# Editing a minibinder against a Flavobacterium protein

The target was the regulator of nucleoside diphosphate kinase from Flavobacterium.

Target sequence: MKYGGLVVEKKEYEIVKKITSKEAKAADRAQKIAIEKLLTELKSAKLLSSADMPSDAVRLNSTVTFVIADLFRKRFKIVSPEQSDIAQNKLSILSPMGLALFGYSQDDVVEWQFPSGPNTIRIIQVDQDN

Starting binder sequence: MDKEKAIKVLENITEDGYLKVLNELSKKGVPKIIVDPYYYLRDYEELYYILEEYDVDIFEVLN

Backbone model:
């Protein structure tokens, strides 16, 4: 990890903890694993104000370019669940992929247990909205 | 296969159900690694199109 752990904006930290707590009851196994991994990583996350956040950290409303399994290049905006729209490349933060990416940074490699076996997600670029 | 009903089933699929779908697609020659990204993204429309292309009926697989 580029910054030694997750880097999360203080208000987004509270939002993510709240929405994952609500979702955990209805979550499928992939979501439960993703939520548990994220909550564990958040325990040691660096919490910063918006002004202090690195520009390459994955945040709510970040657009992230990433490669899955060194094969599939994808680009999605990470959004709240209510704004999810895969056809418009808007990925819910509560999707297993959204949960896997949150708080990581550009050039990080996320190691992950996919349903078909272990693999990687490589973060190529993080763009922030104004 | 009815798209709206199939997507509804996919939206509520269990991991065990998804693994059954993966196995059926694998029998039809679809590598599992090609399918997993769409499940992880919750791209149910693309999953539906893969199922249609390879003649996998989600209602039969999960029943």
């Amino acid at each position: 990890m580029k910054y030694g752990g997750l880097v999360v904006e203080k208000k987004e930290y509270e939002i993510v903890k709240k929405i994952t707590s609500k979702e955990a009851k209805a979550a499928d196994r992939a979501q439960k694993i993703a939520i548990e991994k994220l909550l564990t990583e958040l325990k040691s996350a660096k919490l910063l104000s918006s002004a202090d956040m690195p520009s390459d950290a994955v945040r709510l409303n970040s657009t992230v370019t990433f490669v899955i399994a060194d094969l599939f290049r994808k680009r999605f905006k990470i959004v709240s669940p209510e704004q999810s729209d895969i056809a418009q490349n808007k990925l819910s933060i509560l999707s297993p992929m959204g949960l896997a990416l949150f708080g990581y940074s550009q050039d990080d490699v996320v190691e992950w247990q996919f349903p078909s076996g272990p693999n990687t997600i490589r973060i190529i670029q993080v763009d922030q909205d104004n | 296969m009815d798209k709206e009903k199939a997507i509804k089933v996919l939206e509520n699929i269990t991991e065990d159900g998804y693994l059954k779908v993966l196995n059926e697609l694998s029998k039809k020659g679809v590598p599992k690694i090609i399918v997993d990204p769409y499940y992880y993204l919750r791209d149910y429309e693309e999953l539906y199109y893969i199922l249609e292309e390879y003649d996998v009926d989600i209602f039969e697989v999960l029943n």

All structures and effects were computed rather than measured, each effect reflecting a model's assessment of the predicted interface.

## Mutant 1: K32R and R42Q

The starting binder was the first template, the design to beat. K32R changed a lysine that grazed target Ser116, and R42Q replaced a loop arginine that formed a salt bridge with target Asp28 and rested on target Pro96. Predicted affinity decreased, and the template was kept. The mutant could not be placed reliably on the target, although neutral glutamine's inability to form a salt bridge may have contributed.

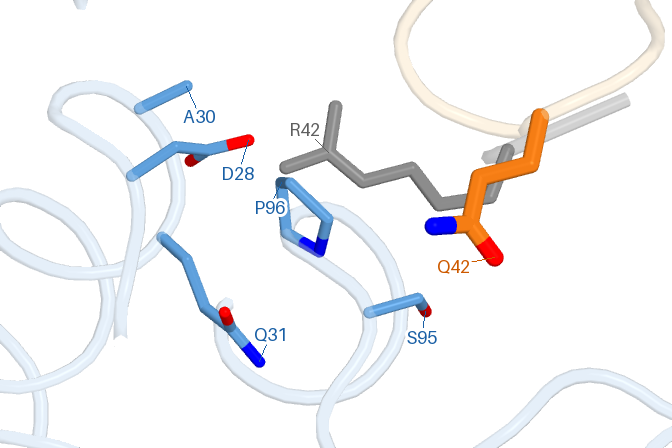
R42Q, with the old side chain in gray, the new one in orange, and target residues including Asp28 and Pro96 in blue. Throughout, dashed lines are the polar contacts of just the one model drawn; a bond that most other predictions lack is treated as absent in the text.

## Mutant 2: K32V and L41F

K32V shortened the lysine beside target Ser116, while L41F enlarged a leucine lodged among target Lys74, Phe76, Leu91 and Met97. The pair was predicted to impair binding and was dropped. No dependable structure emerged to show whether the rigid ring fitted poorly or the lysine was missed.

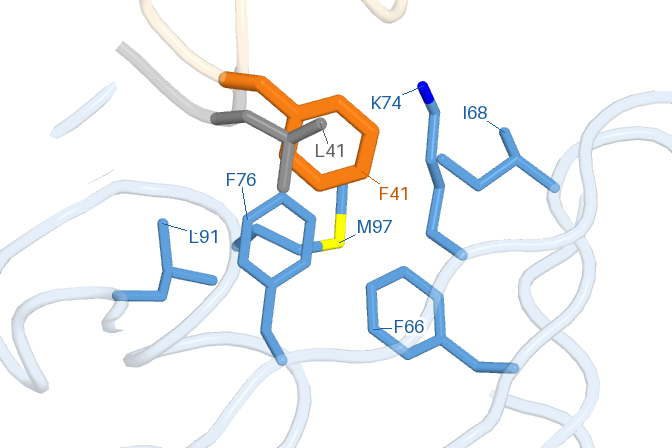
L41F among target Lys74, Phe76, Leu91 and Met97.

## Mutant 3: Y40I and R42M

Y40I replaced a tyrosine that touched target Ala30, Pro96, Met97, Trp112, Phe114 and Pro115, with hydrogen bonds to Trp112 and, backbone to backbone, to Met97. R42M removed the charge facing target Asp28. This mutant ranked lower than the template. Its contacts were uncertain, but giving up both a broad aromatic surface and a salt bridge was a plausible cause.

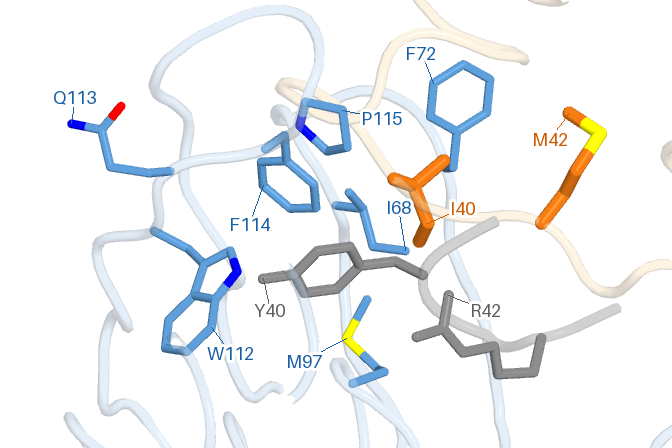
Y40I and R42M laid onto the template's pose, with target Met97, Trp112, Phe114 and Pro115.

## Mutant 4: I33E and Y39F

In the binder's third helix, I33E changed a residue lying against target Ala69, and Y39F took the hydroxyl from a ring touching target Pro115. Together they were predicted to be harmful, so the template stood. The binding geometry was unresolved; a carboxylate may have been costly at a nonpolar contact.

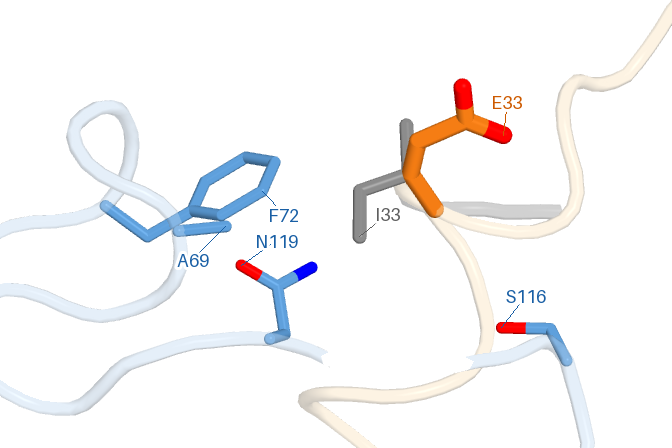
I33E near target Ala69, Phe72, Ser116 and Asn119.

## Mutant 5: D36W and Y40W

D36W replaced an aspartate that touched target Pro115 and Ser116 and hydrogen-bonded to the serine's backbone and side chain. Y40W enlarged the ring bonded to target Trp112. Predicted affinity was essentially unchanged, and the template was retained.

Binder Trp36 lay against target Pro115. Binder Trp40 met target Pro96, Met97 and Trp112, keeping only the backbone hydrogen bond. Binder Ile33 reached target Phe114, while binder Tyr18 and Tyr39 left target Pro115. New nonpolar packing may have offset the lost bonds.

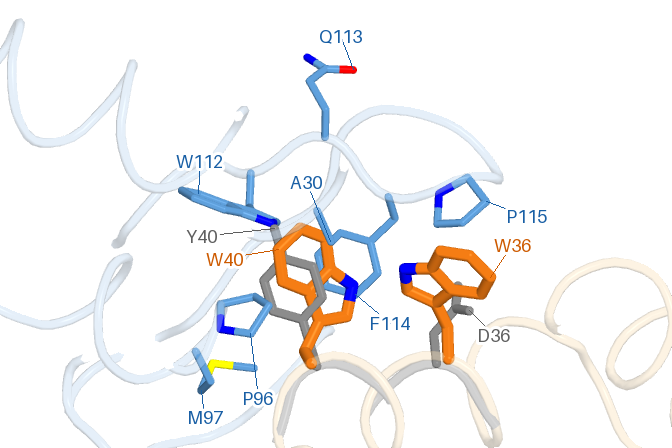
Y40W and D36W with target Pro96, Met97, Trp112 and Pro115.

## Mutant 6: I34L and R42E

I34L reshaped a side chain resting on target Phe72, and R42E reversed the charge paired with target Asp28. The edits were predicted to diminish binding and were discarded. Repulsion between the new glutamate and target Asp28 was a reasonable suspect, though there was no trustworthy pose to confirm it.

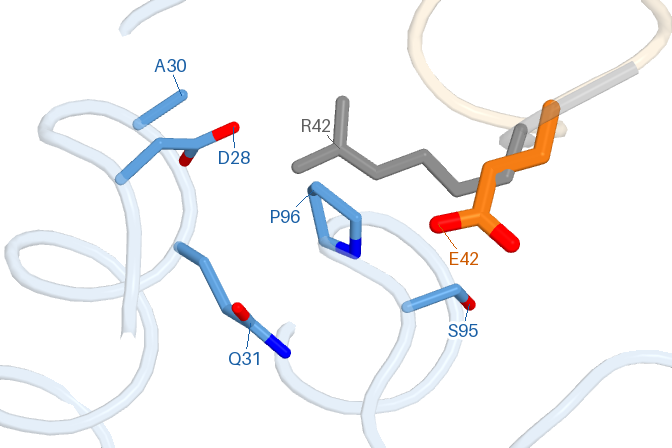
R42E near target Asp28, Gln31 and Pro96.

## Mutant 7: D36N and L41W

D36N neutralized the hydrogen-bonding partner of target Ser116, and L41W replaced the leucine beside target Phe76, Leu91 and Met97. The combination was predicted to be harmless but offered no gain, leaving the template in place.

Binder Asn36 kept a hydrogen bond to target Ser116. Binder Trp41 spread across target Phe66, Ile68, Lys74, Phe76, Ile86 and Met97. However, binder Tyr18 and Tyr39 lost target Pro115, and binder Tyr40 no longer packed against target Met97. The pocket apparently accepted a large ring, with losses elsewhere balancing any benefit.

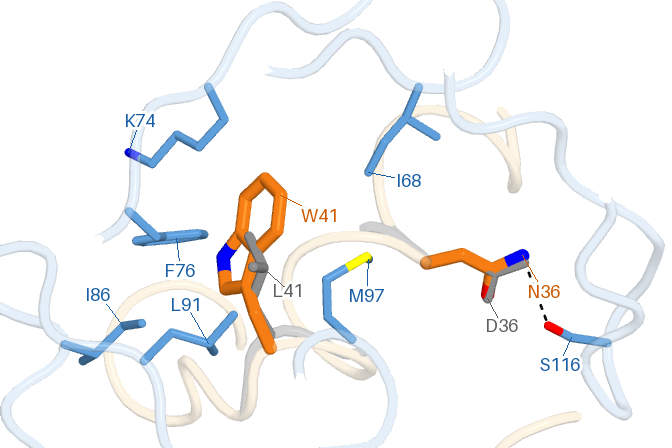
L41W and D36N with target Ile68, Phe76, Met97 and Ser116.

## Mutant 8: P37Y and L41F

P37Y replaced a proline touching target Ile68 and Phe72, and L41F again changed the leucine beside target Phe76 and Met97. Predicted affinity decreased, and neither edit was kept. Two added rings a helical turn apart may have crowded the interface, but the modelled complex was too uncertain to tell.

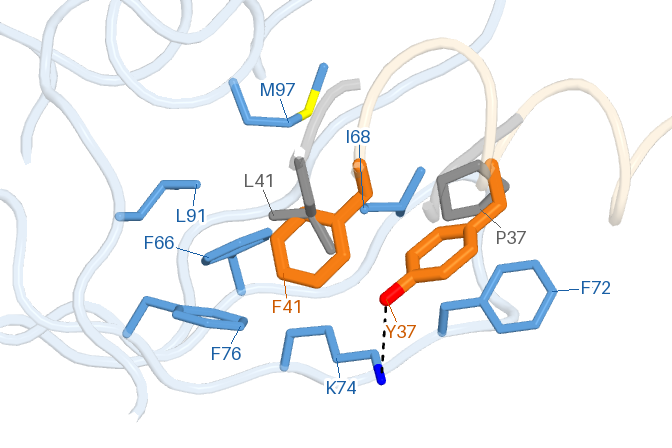
L41F and P37Y with target Ile68, Phe72, Phe76 and Met97.

## Mutant 9: Y39V and R42K

Y39V removed the ring on target Pro115, while R42K exchanged the arginine at target Asp28 for another cation. The mutant ranked lower, and the template remained. It had no well-defined binding mode. Lysine may have been a poor substitute for arginine's flat, multiply hydrogen-bonding tip, or the lost ring may have mattered.

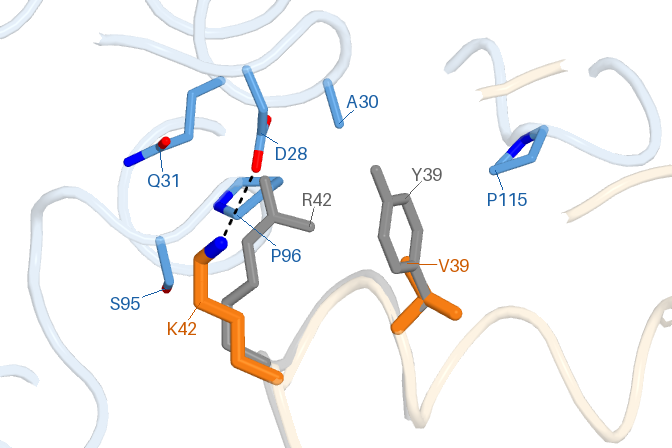
R42K and Y39V with target Asp28, Pro96 and Pro115.

## Mutant 10: E15T and L41E

E15T replaced a second-helix glutamate salt-bridged to target Arg29, and L41E put an acid where leucine had met target Phe76, Leu91 and Met97. These edits were predicted to impair binding and were set aside. New contacts could not be assigned. Burying a charge generally costs favorable interactions with water, which nearby target Lys74 may not have repaid.

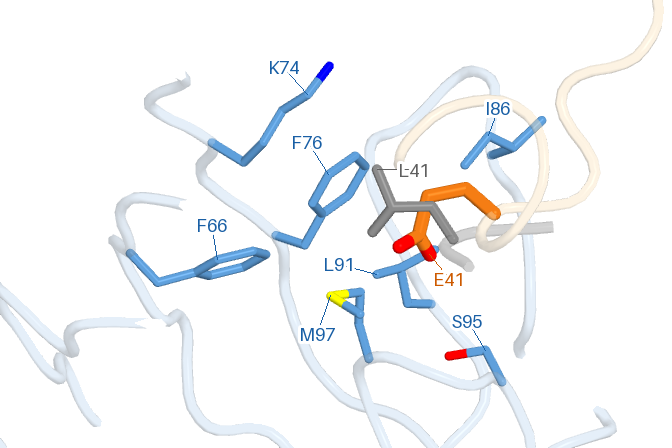
L41E among target Lys74, Phe76, Leu91 and Met97.

## Mutant 11: I33H and L41Q

I33H changed the contact with target Ala69, and L41Q changed the leucine in the pocket around target Phe76. The pair was predicted to be harmful, and the template carried on. No reliable arrangement was found, but both edits made hydrophobic contacts more polar, which probably suited these surfaces poorly.

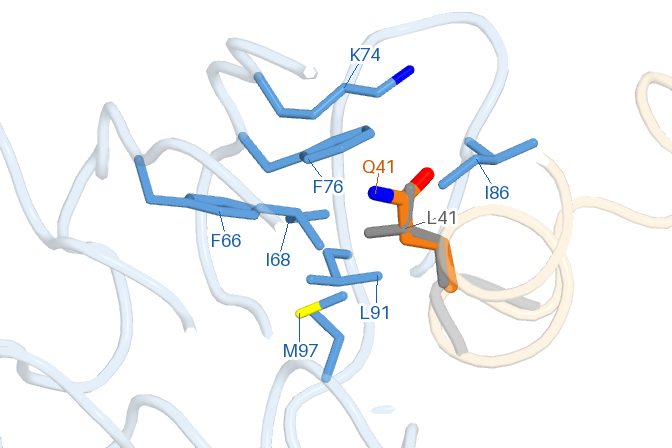
L41Q among target Phe66, Phe76, Leu91 and Met97.

## Mutant 12: D36M and R42H

D36M removed the carboxylate bonded to target Ser116, and R42H replaced the arginine paired with target Asp28. The mutant ranked about level with the template, which was kept. With its placement in doubt, contacts could not explain this tolerance. The result cautioned against treating binder Arg42 as indispensable.

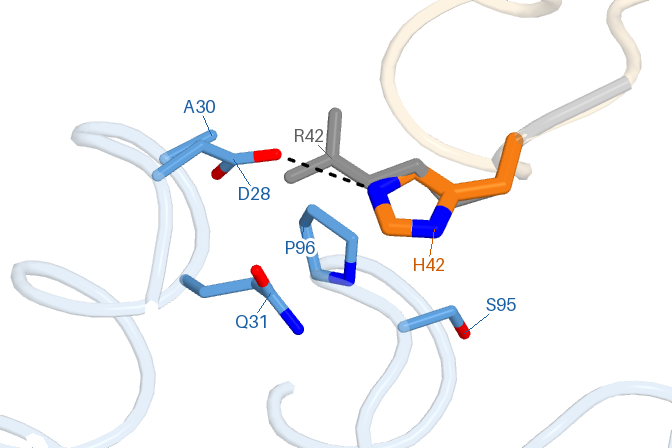
R42H near target Asp28, Ser95 and Pro96.

## Mutant 13: E15Y and L41I

E15Y replaced the glutamate paired with target Arg29, and L41I moved the branch point of the side chain touching target Lys74, Phe76, Leu91 and Met97. Predicted affinity increased greatly, and this mutant became the template.

Binder Tyr15 lay against target Arg29, Ala30 and Pro115, trading a salt bridge for broader packing. Binder Ile41 lost target Lys74 but kept the hydrophobic partners. The ring's wider reach, a better pocket fit, or both could have produced the gain.

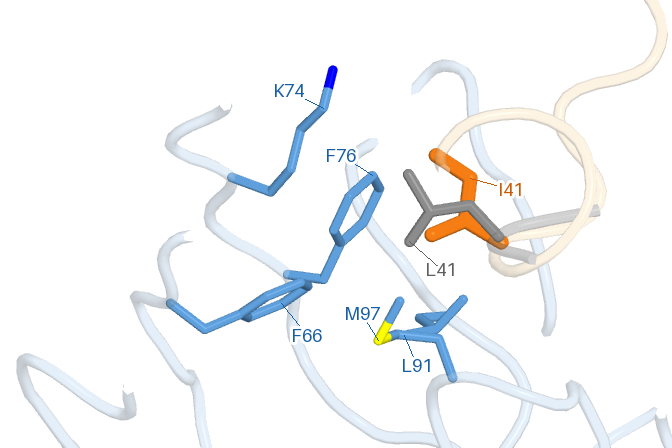
L41I among target Phe76, Leu91 and Met97.

## Mutant 14: P37A and I41M

On the new template, P37A replaced the proline against target Ile68 and Phe72, and I41M lengthened the residue touching target Phe76, Leu91 and Met97. The edits were predicted to boost binding substantially, and both were carried forward.

Binder Ala37 kept the proline's partners, while binder Met41 met target Phe66, Lys74, Phe76 and Met97. Binder Ile33 gained target Ile68, and binder Tyr38 packed against and hydrogen-bonded to target Lys74. Alanine restores the backbone NH that proline lacks and may have let the helix settle, although its effect was not separated from methionine's.

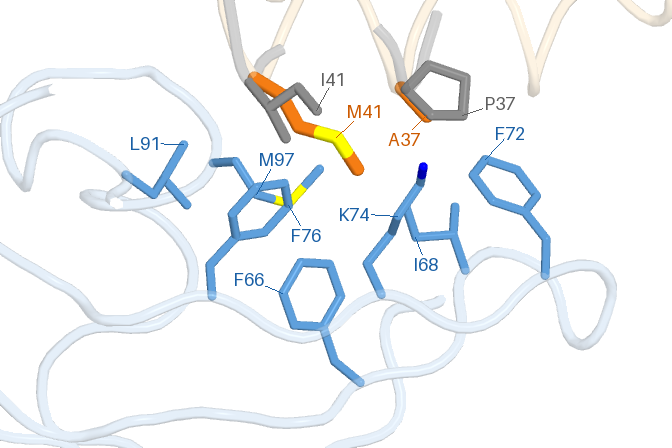
I41M and P37A with target Phe66, Ile68, Phe72, Lys74 and Phe76.

## Mutant 15: S26G and M41I

S26G changed a second-helix serine with no persistent target contact. M41I restored isoleucine where methionine had touched target Phe66, Lys74, Phe76 and Met97. The mutant ranked higher and became the template.

Binder Gly26 also made no steady contact, and binder Ile41 returned to target Phe76, Leu91 and Met97. Binder Leu22 gained target Pro115 and Ser116, and binder Ile34 gained target Leu71. Binder Ala37 lost target Ile68, and binder Tyr38 lost its hydrogen bond. Glycine may have acted indirectly by shifting the helices. The previous gain evidently did not require keeping methionine.

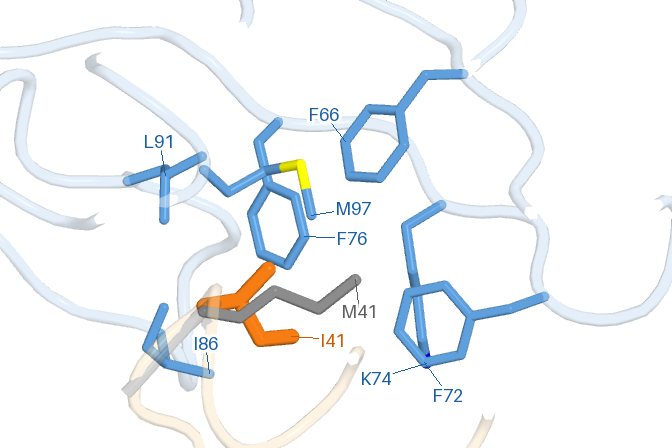
M41I among target Phe66, Phe76, Leu91 and Met97.

## Mutant 16: A37V and Y38L

A37V enlarged the alanine on target Phe72, and Y38L replaced the ring lying against target Phe72 and Lys74. The pair was predicted to diminish binding, so the template was unchanged.

Binder Val37 touched target Ile68 instead, and binder Leu38 made no lasting contact. Binder Ile33 exchanged target Ala69 for Phe72, while binder Ile34 lost target Leu71. The missing ring, or a helix displaced by branched valine, could have accounted for the decline.

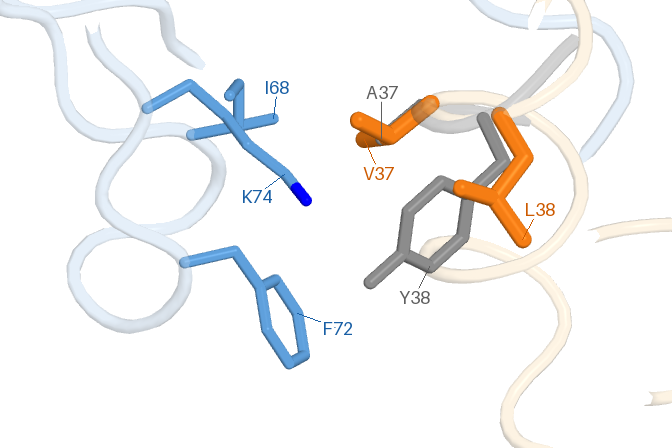
A37V and Y38L with target Ile68, Phe72 and Lys74.

## Mutant 17: K32W and D43L

K32W replaced the lysine now resting on target Ser116, and D43L replaced a loop aspartate touching target Ile86. Predicted affinity decreased sharply, and both edits were rejected.

Each new side chain kept its predecessor's partner. Binder Ala37 gained target Ile68 and binder Ile41 gained target Phe66, but binder Ala37 and Tyr38 left target Phe72, and binder Ile34 left target Leu71. Larger hydrophobic groups flanking this stretch may have tilted it away from that patch.

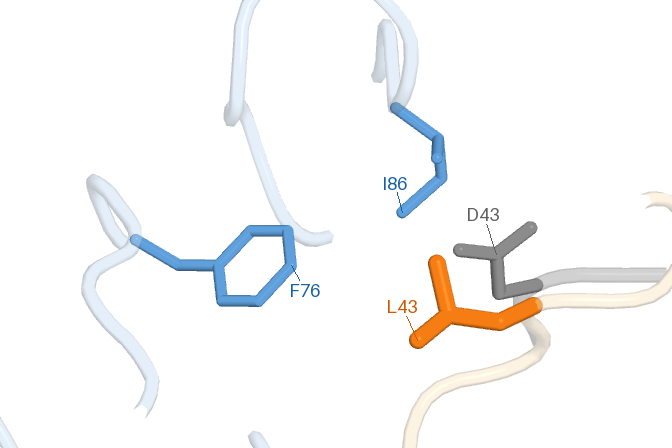
D43L near target Phe76 and Ile86.

## The final design and the target's preferences

Mutant 15 was the best overall. It carried E15Y, S26G, P37A and L41I, ranked far higher than the starting binder, and had a confidently predicted interface.

Final binder sequence: MDKEKAIKVLENITYDGYLKVLNELGKKGVPKIIVDAYYYIRDYEELYYILEEYDVDIFEVLN

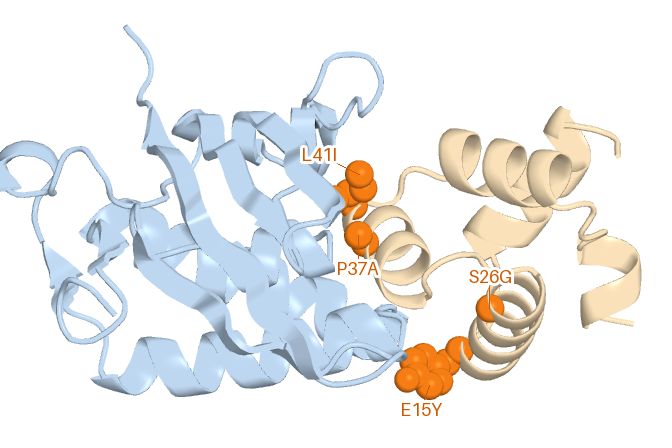
The final complex, with the target in pale blue, the binder in pale orange, and side chains that differ from the start as orange spheres.

The predictions favored a largely hydrophobic face on the binder's third helix, although paired edits left individual preferences tentative. Binder Tyr40 supplied a broad aromatic contact around target Met97, Trp112 and Phe114, where tryptophan was also tolerated. Binder position 41 suited isoleucine or methionine against target Phe76 and Met97. Binder Ile33, Ile34, a small Ala37 and an aromatic Tyr38 covered the patch formed by target Ile68, Leu71, Phe72 and Lys74.

Around this core, the favored design placed binder Tyr15 against target Arg29, its only remaining partner, and binder Tyr18 and Leu22 against target Pro115, with glycine at binder position 26. Binder Arg42 paired with target Asp28, and most mutants lacking it ranked lower. Binder Asp36 hydrogen-bonded to target Ser116 but appeared replaceable.

The predictions argued against polar or charged side chains at binder positions 33 and 41, phenylalanine at 41 in the pairings tried, valine or tyrosine at 37, loss of the rings at 38 and 40, and large hydrophobic residues at 32 and 43 together.